Target, an RCK C-terminal domain-containing protein from Actinomycetota: MPVVRETKLPGVGVRHDFTTEEGRDVGVLVYRDGRREIVAYNTDDPDACTTMVTLTSNDTQTMSELLGTSQVTESVGAVLHEIEGLGIEWLTVHTGSPAISTSIGDGAYRTRTGSSIVAVVRDDSTIPAPGPEFVFEEDDVIVAVGTLEGLAALHDLLAAS

Starting design, a 63-residue minibinder: MSKFEKAIEEIAEELSPEERKLFQEFVDSGFDPELFSKLIKNVDPRYKKALYALFAVHFVKNQ

Folding the sequences together gives this model.
Amino acid sequence: MPVVRETKLPGVGVRHDFTTEEGRDVGVLVYRDGRREIVAYNTDDPDACTTMVTLTSNDTQTMSELLGTSQVTESVGAVLHEIEGLGIEWLTVHTGSPAISTSIGDGAYRTRTGSSIVAVVRDDSTIPAPGPEFVFEEDDVIVAVGTLEGLAALHDLLAAS
Amino acid sequence: MSKFEKAIEEIAEELSPEERKLFQEFVDSGFDPELFSKLIKNVDPRYKKALYALFAVHFVKNQ
């Protein structure tokens, strides 16, 4: 595990820094409101840093997924698979999806795929356990549980034709 | 102890004191969906997938 340095910035947040195996110093500033900034350091002046990107909470969720998951996330995912033979997927309702403006009940996704819709992420909010009257919108992220085959079928149903 | 209960303990050990308080409230409520929404909004993103998975296990078991 690399050494992560923590610097508290009163009134702002906490910055975490580490040195990559290639020797580059990288920092993540965690604001009190949940935003993150990824910063790089000048090799000629280690006290000088430049914001490379600012991430909202949703951006951080996306980045976390792209970079991988925590060990705990992998452990819980394995428990879900081992106990129920099921996986969990985050499926985006893209532009042109036939699911747009269709309720969960009318789409009959569980009956058609064997997959269960556990939550929907919309506009930085989580709508847990949506009922059959819930209607999908463009850019919704569907959190679904099912077998590999069921989740693939659900993905196909959500895909634009 | 079940693997599900062990996963709850492992998550609790990783969380900050403030996050752990919200997590414990959610667990003690019997996985109340409104408390899940509050928890997920206030936790470090690296734990969100674990929390969704934990909620999903409960959801599936109680269908």
């Amino acid at each position: 595990m690399p050494v992560v340095r923590e610097t508290k910035l009163p009134g702002v947040g906490v910055r975490h820094d580490f040195t990559t195996e290639e020797g580059r110093d990288v920092g993540v500033l965690v604001y009190r409101d949940g935003r993150r900034e990824i910063v790089a350091y000048n090799t000629d002046d280690p006290d000088a840093c430049t914001t490379m990107v600012t991430l909202t909470s949703n951006d951080t969720q996306t980045m976390s997924e792209l970079l991988g998951t925590s060990q705990v996330t992998e452990s819980v995912g394995a428990v879900l698979h081992e106990i129920e033979g099921l996986g969990i997927e985050w499926l985006t309702v893209h532009t042109g999806s036939p699911a747009i403006s269709t309720s969960i009940g009318d789409g009959a996704y569980r009956t058609r795929t064997g997959s269960s819709i556990v939550a929907v992420v919309r506009d930085d909010s989580t709508i847990p356990a949506p009922g059959p009257e819930f209607v999908f919108e463009e850019d919704d992220v569907i959190v679904a549980v099912g077998t590999l085959e069921g989740l693939a079928a659900l993905h196909d149903l959500l895909a634009a034709s | 102890m079940s693997k599900f209960e062990k996963a709850i303990e492992e998550i609790a050990e990783e969380l900050s004191p403030e996050e752990r308080k919200l997590f414990q409230e959610f667990v003690d409520s019997g996985f109340d969906p409104e408390l899940f929404s509050k928890l997920i909004k206030n936790v470090d993103p690296r734990y969100k997938k674990a929390l969704y998975a934990l909620f999903a296990v409960h959801f599936v078991k109680n269908q």

The site was largely hydrophobic. On one side lay a target helix bearing Val72, Val76, Val79 and Leu80, and on the other were target strands bearing Trp90, Val118, Thr126, Pro128 and Val145. The binder's fourth helix ran between them, with its first helix against the target helix and its third near target Pro128.

All structures and binding outcomes here were computed, not measured. Each mutant was made from the incumbent, the best design up to that point, and compared with it. Mutations always refer to the binder.

## Mutant 1: positions 54 and 63

Introducing p.Leu54Ile and p.Gln63Asn gave no real shift in predicted binding. In the fourth helix, Ile54 met target Val79 where leucine had met Val76. At the binder's tail, Asn63 still hydrogen bonded to target Arg110, through a backbone atom. Binder Ala50 lost its hydrogen bond to target Thr73, but these conservative swaps seemed mostly to redistribute contacts. The starting design remained the incumbent.

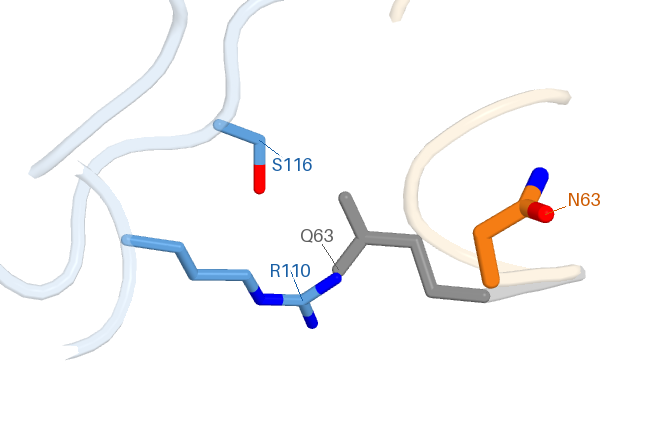
Close-up of p.Gln63Asn with target Arg110 and Ser116; in all close-ups the old side chain is gray, the new one orange and the target's residues blue. Only one of the repeated predictions is pictured each time, with dashes for its possible hydrogen bonds; the text follows the consensus of the predictions, so the two can differ.

## Mutant 2: positions 48 and 55

As a result of p.Lys48Ala and p.Phe55Leu, predicted affinity was lost. Binder position 48 had no persistent target contact with either residue. Phe55 had rested against target Pro128, whereas Leu55 met Val118. Aromatic rings stack well on proline, so losing that pairing was the likelier cost, though it was not tested alone. Neither mutation was kept.

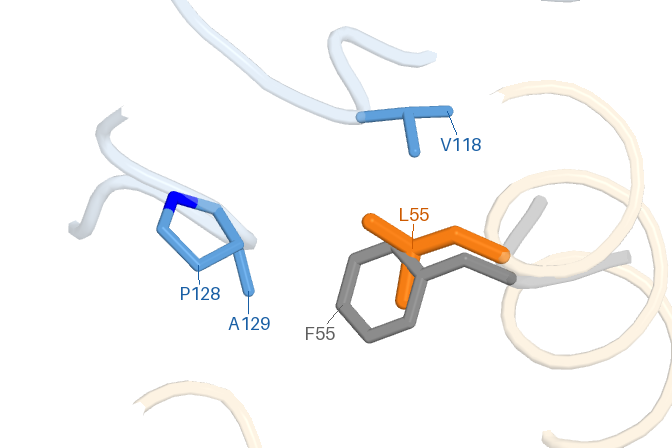
Close-up of p.Phe55Leu with target Val118, Pro128 and Ala129.

## Mutant 3: positions 3, 52 and 60

The variant carrying p.Lys3Arg, p.Tyr52Arg and p.Val60Ser was predicted to be a far weaker binder. It could not be placed reliably on the target, so only the old contacts offered clues. Binder Lys3 had formed a salt bridge with target Glu82, Tyr52 had lain against target Trp90, Ala119 and Val143, and Val60 against target Leu86 and Val145. Putting charged or polar groups into those last two hydrophobic patches was plausibly costly. The mutant was dropped.

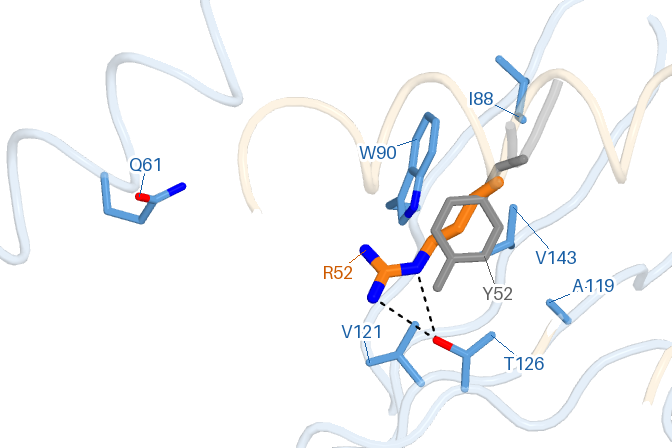
Close-up of p.Tyr52Arg with target Trp90, Ala119, Thr126 and Val143.

## Mutant 4: positions 11, 44 and 49

Introducing p.Ile11Leu, p.Asp44Ala and p.Lys49Arg left predicted binding about where it was. In the first helix, Leu11 kept target Val72 but lost Val76. Binder loop position 44 stayed clear of the target. Arg49 lay against target Trp90 as lysine had, consistent with the long stem both residues share. The incumbent stood.

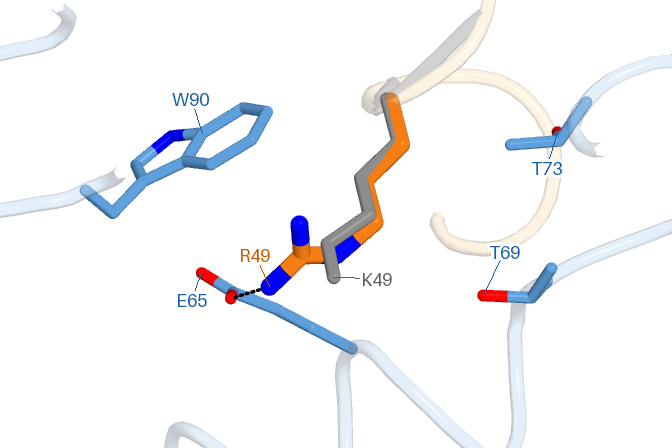
Close-up of p.Lys49Arg with target Thr73 and Trp90.

## Mutant 5: positions 52, 55 and 61

With p.Tyr52Arg, p.Phe55Trp and p.Lys61Ser, much predicted affinity was lost. Binder Arg52 preserved the hydrogen bond to target Thr126 and reached Val121, but gave up Trp90, Ala119 and Val143. Binder Trp55 kept target Pro128 and hydrogen bonded to the Val118 backbone, while position 61 remained peripheral. Both mutants with Arg52 had now fared very badly, suggesting that the tyrosine ring mattered beyond its hydrogen bond. Nothing was carried forward.

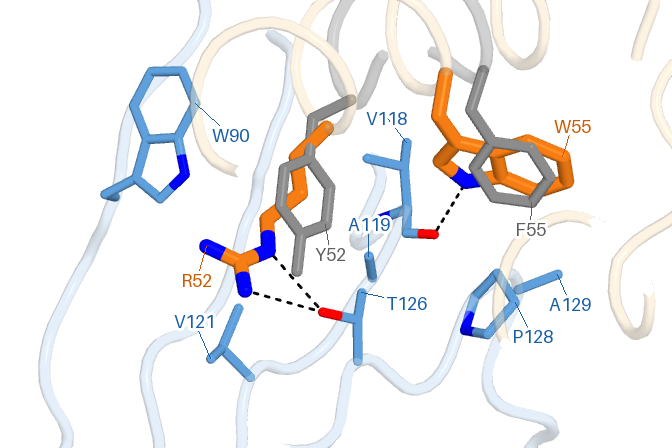
Close-up of p.Tyr52Arg and p.Phe55Trp with target Trp90, Val118, Thr126 and Pro128.

## Mutant 6: positions 33 and 53

As a variant of the incumbent, p.Pro33Lys with p.Ala53Lys was a stronger binder in the prediction. In the third helix, Lys33 retained proline's contact with target Pro128. The larger change came in the fourth helix, where Ala53 had touched only target Val76 and Lys53 extended across Thr73, Val76, Gly77 and Ile88. Lysine's hydrocarbon stem probably filled space that alanine had left empty, although the two mutations were not separated. This became the incumbent.

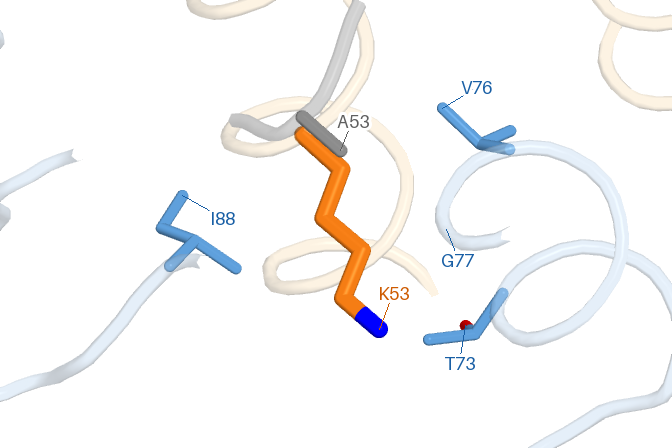
Close-up of p.Ala53Lys with target Thr73, Val76, Gly77 and Ile88.

## Mutant 7: positions 49 and 56

Introducing p.Lys49Arg and p.Ala56Leu brought a steep decline in predicted binding, and no trustworthy complex emerged. Arginine at binder position 49, beside target Trp90, had been tolerated in mutant 4, which cast suspicion on Leu56. Binder Ala56 had sat against target Val118, where a leucine may simply not have fitted. Both mutations were discarded.

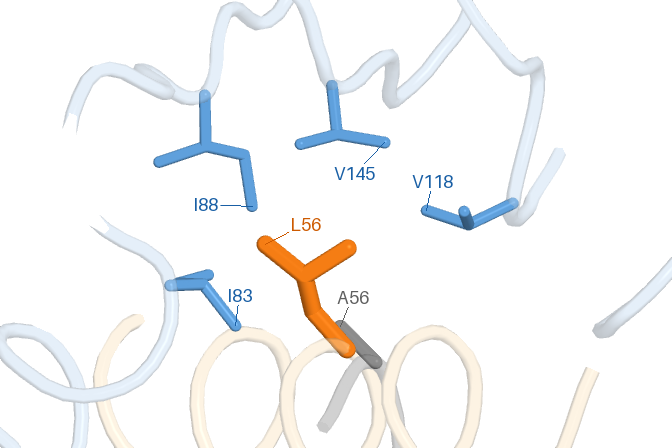
Close-up of p.Ala56Leu with target Ile88, Val118 and Val145.

## Mutant 8: positions 6, 37 and 60

As a result of p.Lys6Glu, p.Ser37Ala and p.Val60Trp, predicted affinity was gained. Binder position 6 had no lasting target contact. Ala37 stayed against target Pro128 but gave up serine's hydrogen bond to the Thr126 backbone, while binder Lys33 gained one to the target Ala129 backbone. Trp60 kept valine's contacts with target Leu86 and Val145 and added Ser116. Broader coverage by the indole was a reasonable but unproven explanation. All three mutations entered the incumbent.

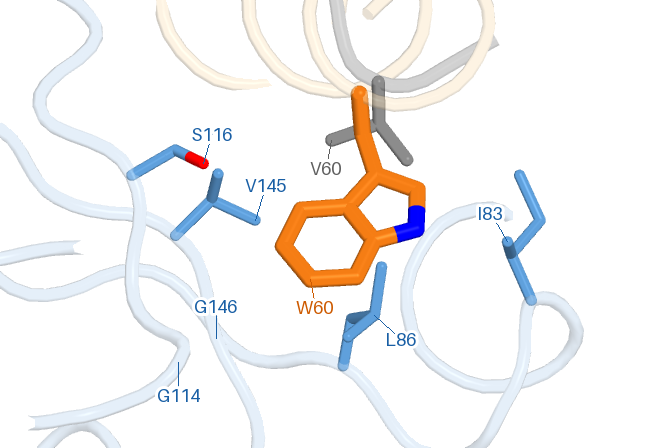
Close-up of p.Val60Trp with target Leu86, Ser116 and Val145.

## Mutant 9: positions 3 and 33

The variant with p.Lys3Arg and p.Lys33Met was modelled as a weaker binder. Arg3 kept the salt bridge to target Glu82 but no longer nestled against that residue. Met33 touched target Pro128 and Ala129 without lysine's hydrogen bond to the Ala129 backbone. Either loss could have contributed, and the incumbent kept both lysines.

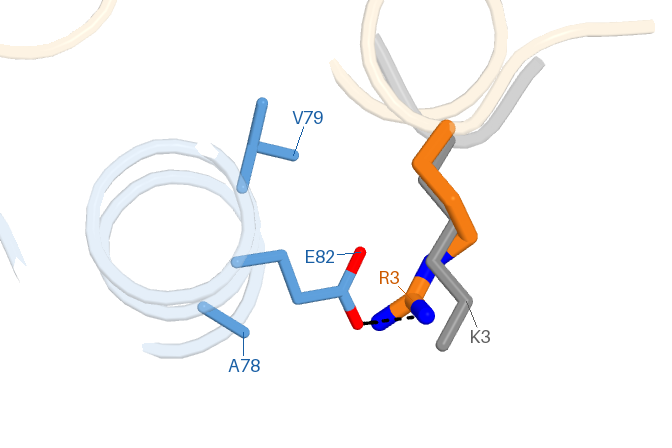
Close-up of p.Lys3Arg with target Val79 and Glu82.

## Mutant 10: positions 50, 53 and 56

Introducing p.Ala50Phe, p.Lys53Asn and p.Ala56Val produced a large decline in predicted binding. Binder Phe50 added target Val76, and binder Val56 added target Ile88. The shorter Asn53, however, lost target Thr73, Gly77 and Leu80 and brought a polar amide to a hydrophobic surface. The added contacts may have reflected crowding where the two alanines had allowed a close approach. The mutant was set aside.

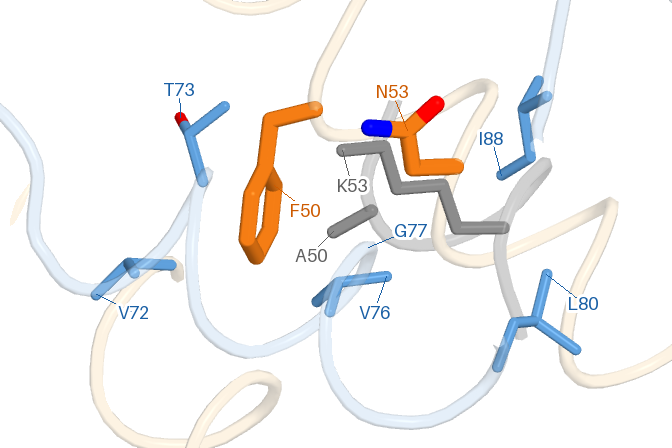
Close-up of p.Lys53Asn and p.Ala50Phe with target Val72, Thr73, Val76, Leu80 and Ile88.

## Mutant 11: positions 40, 60 and 63

With p.Ile40His, p.Trp60Tyr and p.Gln63Tyr, predicted affinity fell sharply. Binder His40 met target Thr126 more firmly than isoleucine had. Tyr60 kept target Leu86 but exchanged Ser116 and Val145 for Ile83, and Tyr63 only brushed target Arg110, losing glutamine's hydrogen bond to Ser116. Binder Ala56 also left target Val145, so this end of the helix appeared to have loosened from the target strands. The incumbent was retained.

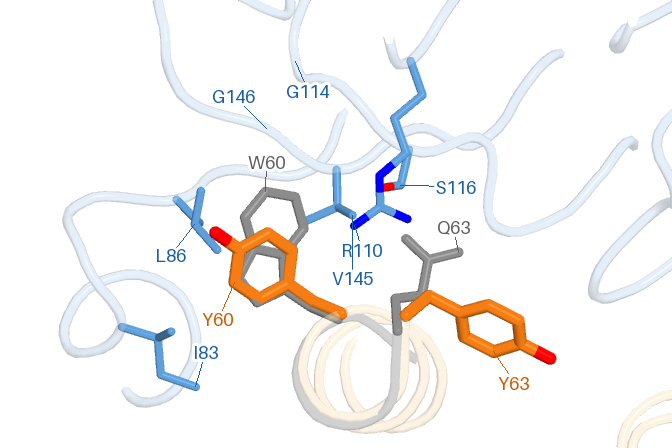
Close-up of p.Trp60Tyr and p.Gln63Tyr with target Ile83, Leu86, Arg110, Ser116 and Val145.

## Mutant 12: positions 61 and 63

As a variant of the incumbent, p.Lys61Tyr with p.Gln63Leu was expected to bind more weakly. Tyr61 settled against target Ile83, which lysine had only grazed. Leu63 leaned on target Arg110, but its side chain could not replace glutamine's hydrogen bond to target Ser116. The added nonpolar contact apparently did not compensate, and the pair was dropped.

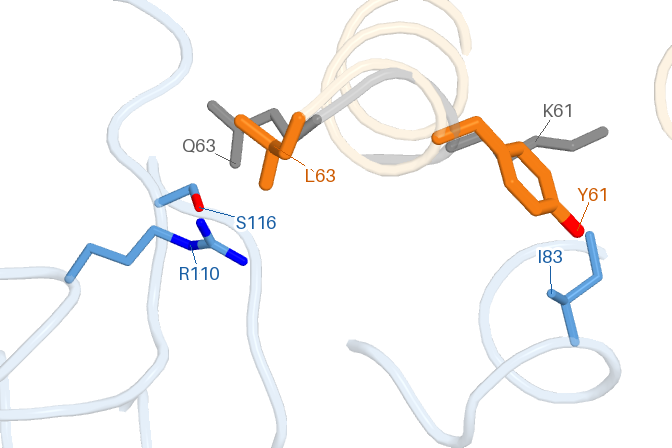
Close-up of p.Gln63Leu and p.Lys61Tyr with target Ile83, Arg110 and Ser116.

## Mutant 13: positions 61 and 63 again

Introducing p.Lys61Asp and p.Gln63Leu led to a decline in predicted binding. Asp61, like lysine, hardly reached target Ile83, and Leu63 again traded the target Ser116 hydrogen bond for contact with Arg110. A similar result with such different residues at binder position 61 pointed to the shared Leu63 as the likely cause. The incumbent was unchanged.

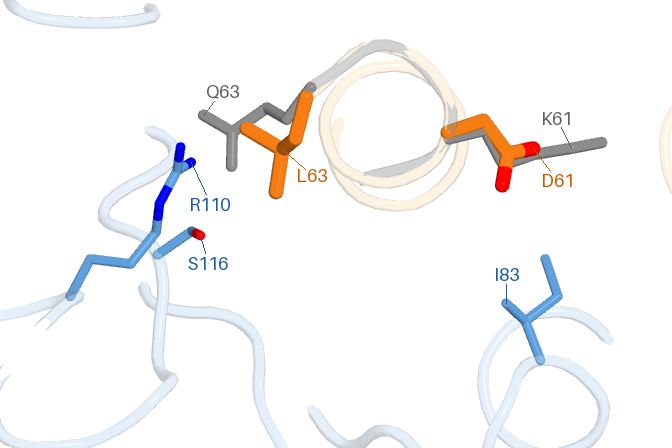
Close-up of p.Gln63Leu and p.Lys61Asp with target Ile83, Arg110 and Ser116.

## Mutant 14: positions 36 and 57

As a result of p.Phe36Met and p.Val57Phe, predicted affinity was reduced. Met36 made firmer contact with target Pro128. Phe57 kept target Leu80 but exchanged Val79 for Glu84, while binder Phe55 lost target Val118 and binder Lys33 lost its hydrogen bond. A ring at position 57 may have been too bulky to sit against the target helix without disturbing its neighbours. Neither mutation was adopted.

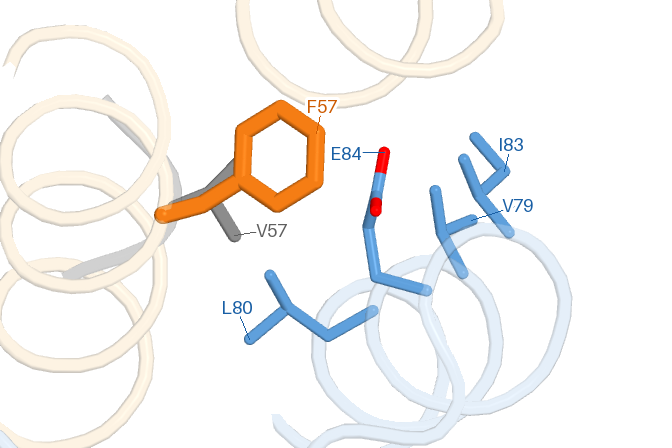
Close-up of p.Val57Phe with target Val79, Leu80 and Glu84.

## Mutant 15: positions 33, 53 and 57

The variant combining p.Lys33Ile, p.Lys53Tyr and p.Val57Ile was about as effective a binder in the prediction. Tyr53 covered the same target residues as lysine except Leu80, suggesting that reach mattered more than charge there. Ile57 kept target Val79 and Leu80 and added Ile83. Ile33 stayed on target Pro128 without the hydrogen bond to Ala129, so that bond was either dispensable or offset by the other changes. The incumbent stayed.

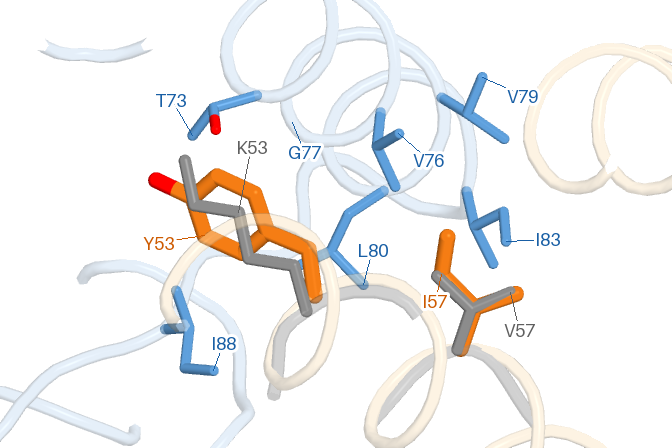
Close-up of p.Lys53Tyr and p.Val57Ile with target Thr73, Val76, Val79, Leu80, Ile83 and Ile88.

## Mutant 16: positions 11 and 54

Introducing p.Ile11Val and p.Leu54Lys lowered predicted binding. Val11 still touched target Val72, but Lys54 lost leucine's contact with target Val76 and found no stable replacement. Binder Glu10 also lost its hydrogen bond to target Ser75. Since Ile54 had been tolerated earlier, a charge in this hydrophobic position seemed the more probable problem. The mutant was not kept.

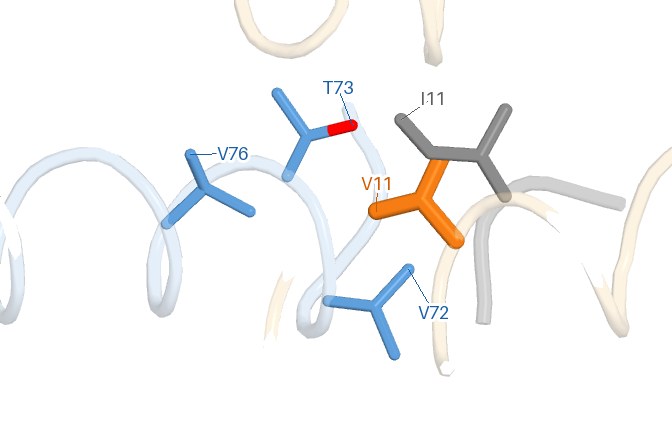
Close-up of p.Ile11Val with target Val72, Thr73 and Val76.

## Mutant 17: positions 7 and 56

With p.Ala7Ile and p.Ala56Leu, predicted affinity dropped severely, and the binder's placement was too uncertain to read contacts from. Binder Ala7 had only skirted target Val76 and Val79, while Ala56 had fitted against target Val118 and Val145. Every mutant enlarging position 56 had done far worse, which implied a tight space, though each carried other mutations too. Both alanines were retained.

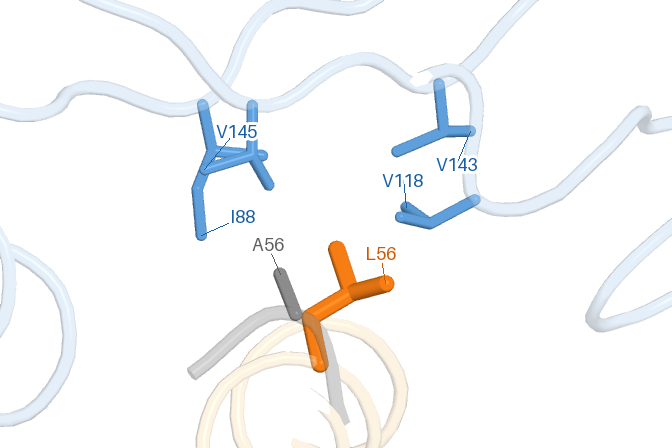
Close-up of p.Ala56Leu with target Ile88, Val118, Val143 and Val145.

## Mutant 18: positions 3 and 57

As a variant of the incumbent, p.Lys3Leu with p.Val57Glu was computed to be a weaker binder. Leu3 forfeited the salt bridge to target Glu82 and made only glancing contact with Val79. Glu57 lost target Val79 and placed an acidic side chain against Leu80. Each change looked chemically unfavourable, and their effects could not be separated. The pair was discarded.

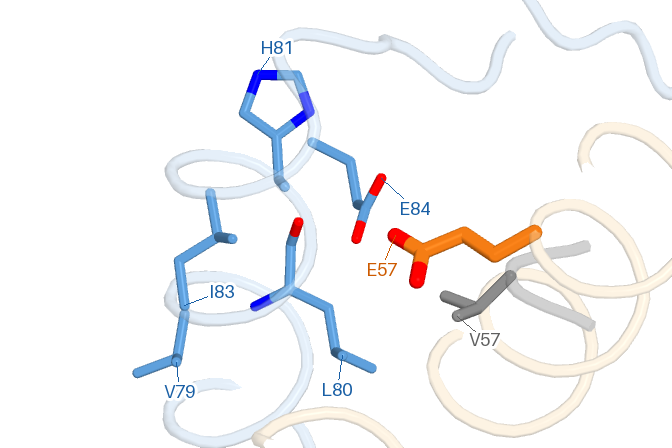
Close-up of p.Val57Glu with target Val79, Leu80 and Glu84.

## Mutant 19: positions 49 and 59

Introducing p.Lys49Glu and p.Phe59Ile gave an improvement in predicted binding. Glu49 kept target Trp90 and added Thr73, so a positive charge was apparently unnecessary there. Ile59 only skimmed target Ser116, Ile117 and Ala129, whereas phenylalanine had pressed against Ser116, Val118 and Ala129. Meanwhile, binder Lys33 and Phe55 closed on target Ala129, and binder Trp60 reached target Gly146. The smaller residue may have let its neighbours settle, but the contacts did not clearly explain the gain. This became the incumbent.

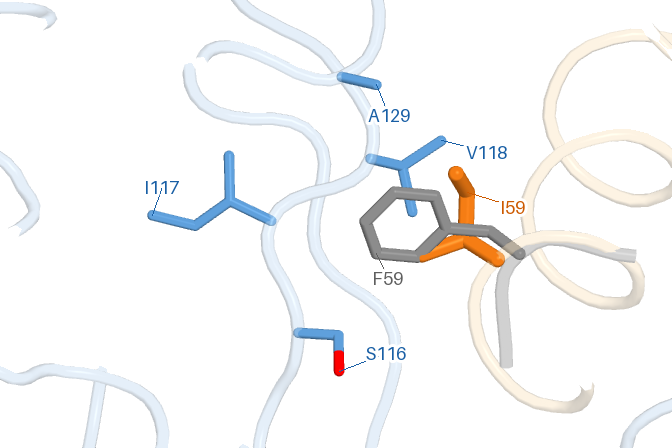
Close-up of p.Phe59Ile with target Ser116, Ile117, Val118 and Ala129.

## The resulting design

Mutant 19 was the best overall, with a confidently modelled interface and far better predicted binding than the start. It carried p.Lys6Glu, p.Pro33Lys, p.Ser37Ala, p.Lys49Glu, p.Ala53Lys, p.Phe59Ile and p.Val60Trp.

Final sequence: MSKFEEAIEEIAEELSPEERKLFQEFVDSGFDKELFAKLIKNVDPRYKEALYKLFAVHIWKNQ

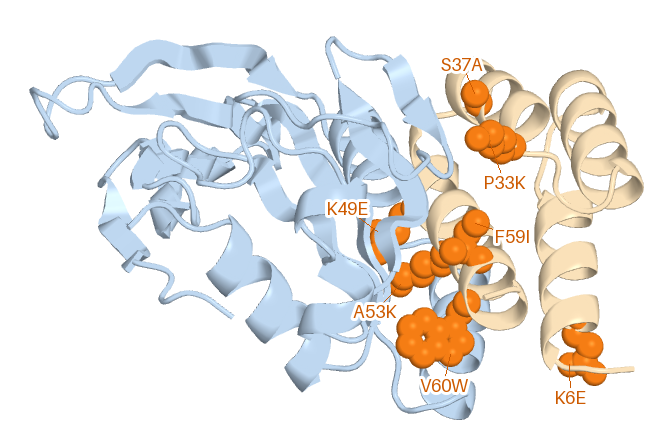
The whole final complex, with the target pale blue, the binder pale orange and the side chains that differ from the start as orange spheres.

## What the predictions favoured

Mutations always came in groups, so these preferences were inferences. The binder's fourth helix carried the interface. Facing the target strands, the predictions favoured Tyr52 against Trp90, Val143 and Thr126, an aromatic Phe55 against Pro128, a small Ala56 against Val118 and Val145, and a broad Trp60 over Leu86 and Val145. Facing the target helix, they favoured a long lysine or tyrosine at position 53 and aliphatic residues at 54 and 57. Binder position 49 accepted either charge, and 59 did not need a ring.

At the edges, the best design kept binder Lys3 paired with target Glu82, binder Lys33 beside target Pro128 and Ala129, and binder Gln63 hydrogen bonded to target Ser116. The changes to avoid, on these predictions, were anything larger than alanine at binder position 56, arginine at 52, a short polar residue at 53, a charge at 54 or 57, a bulky ring at 57, serine or tyrosine at 60, and leucine or tyrosine at 63.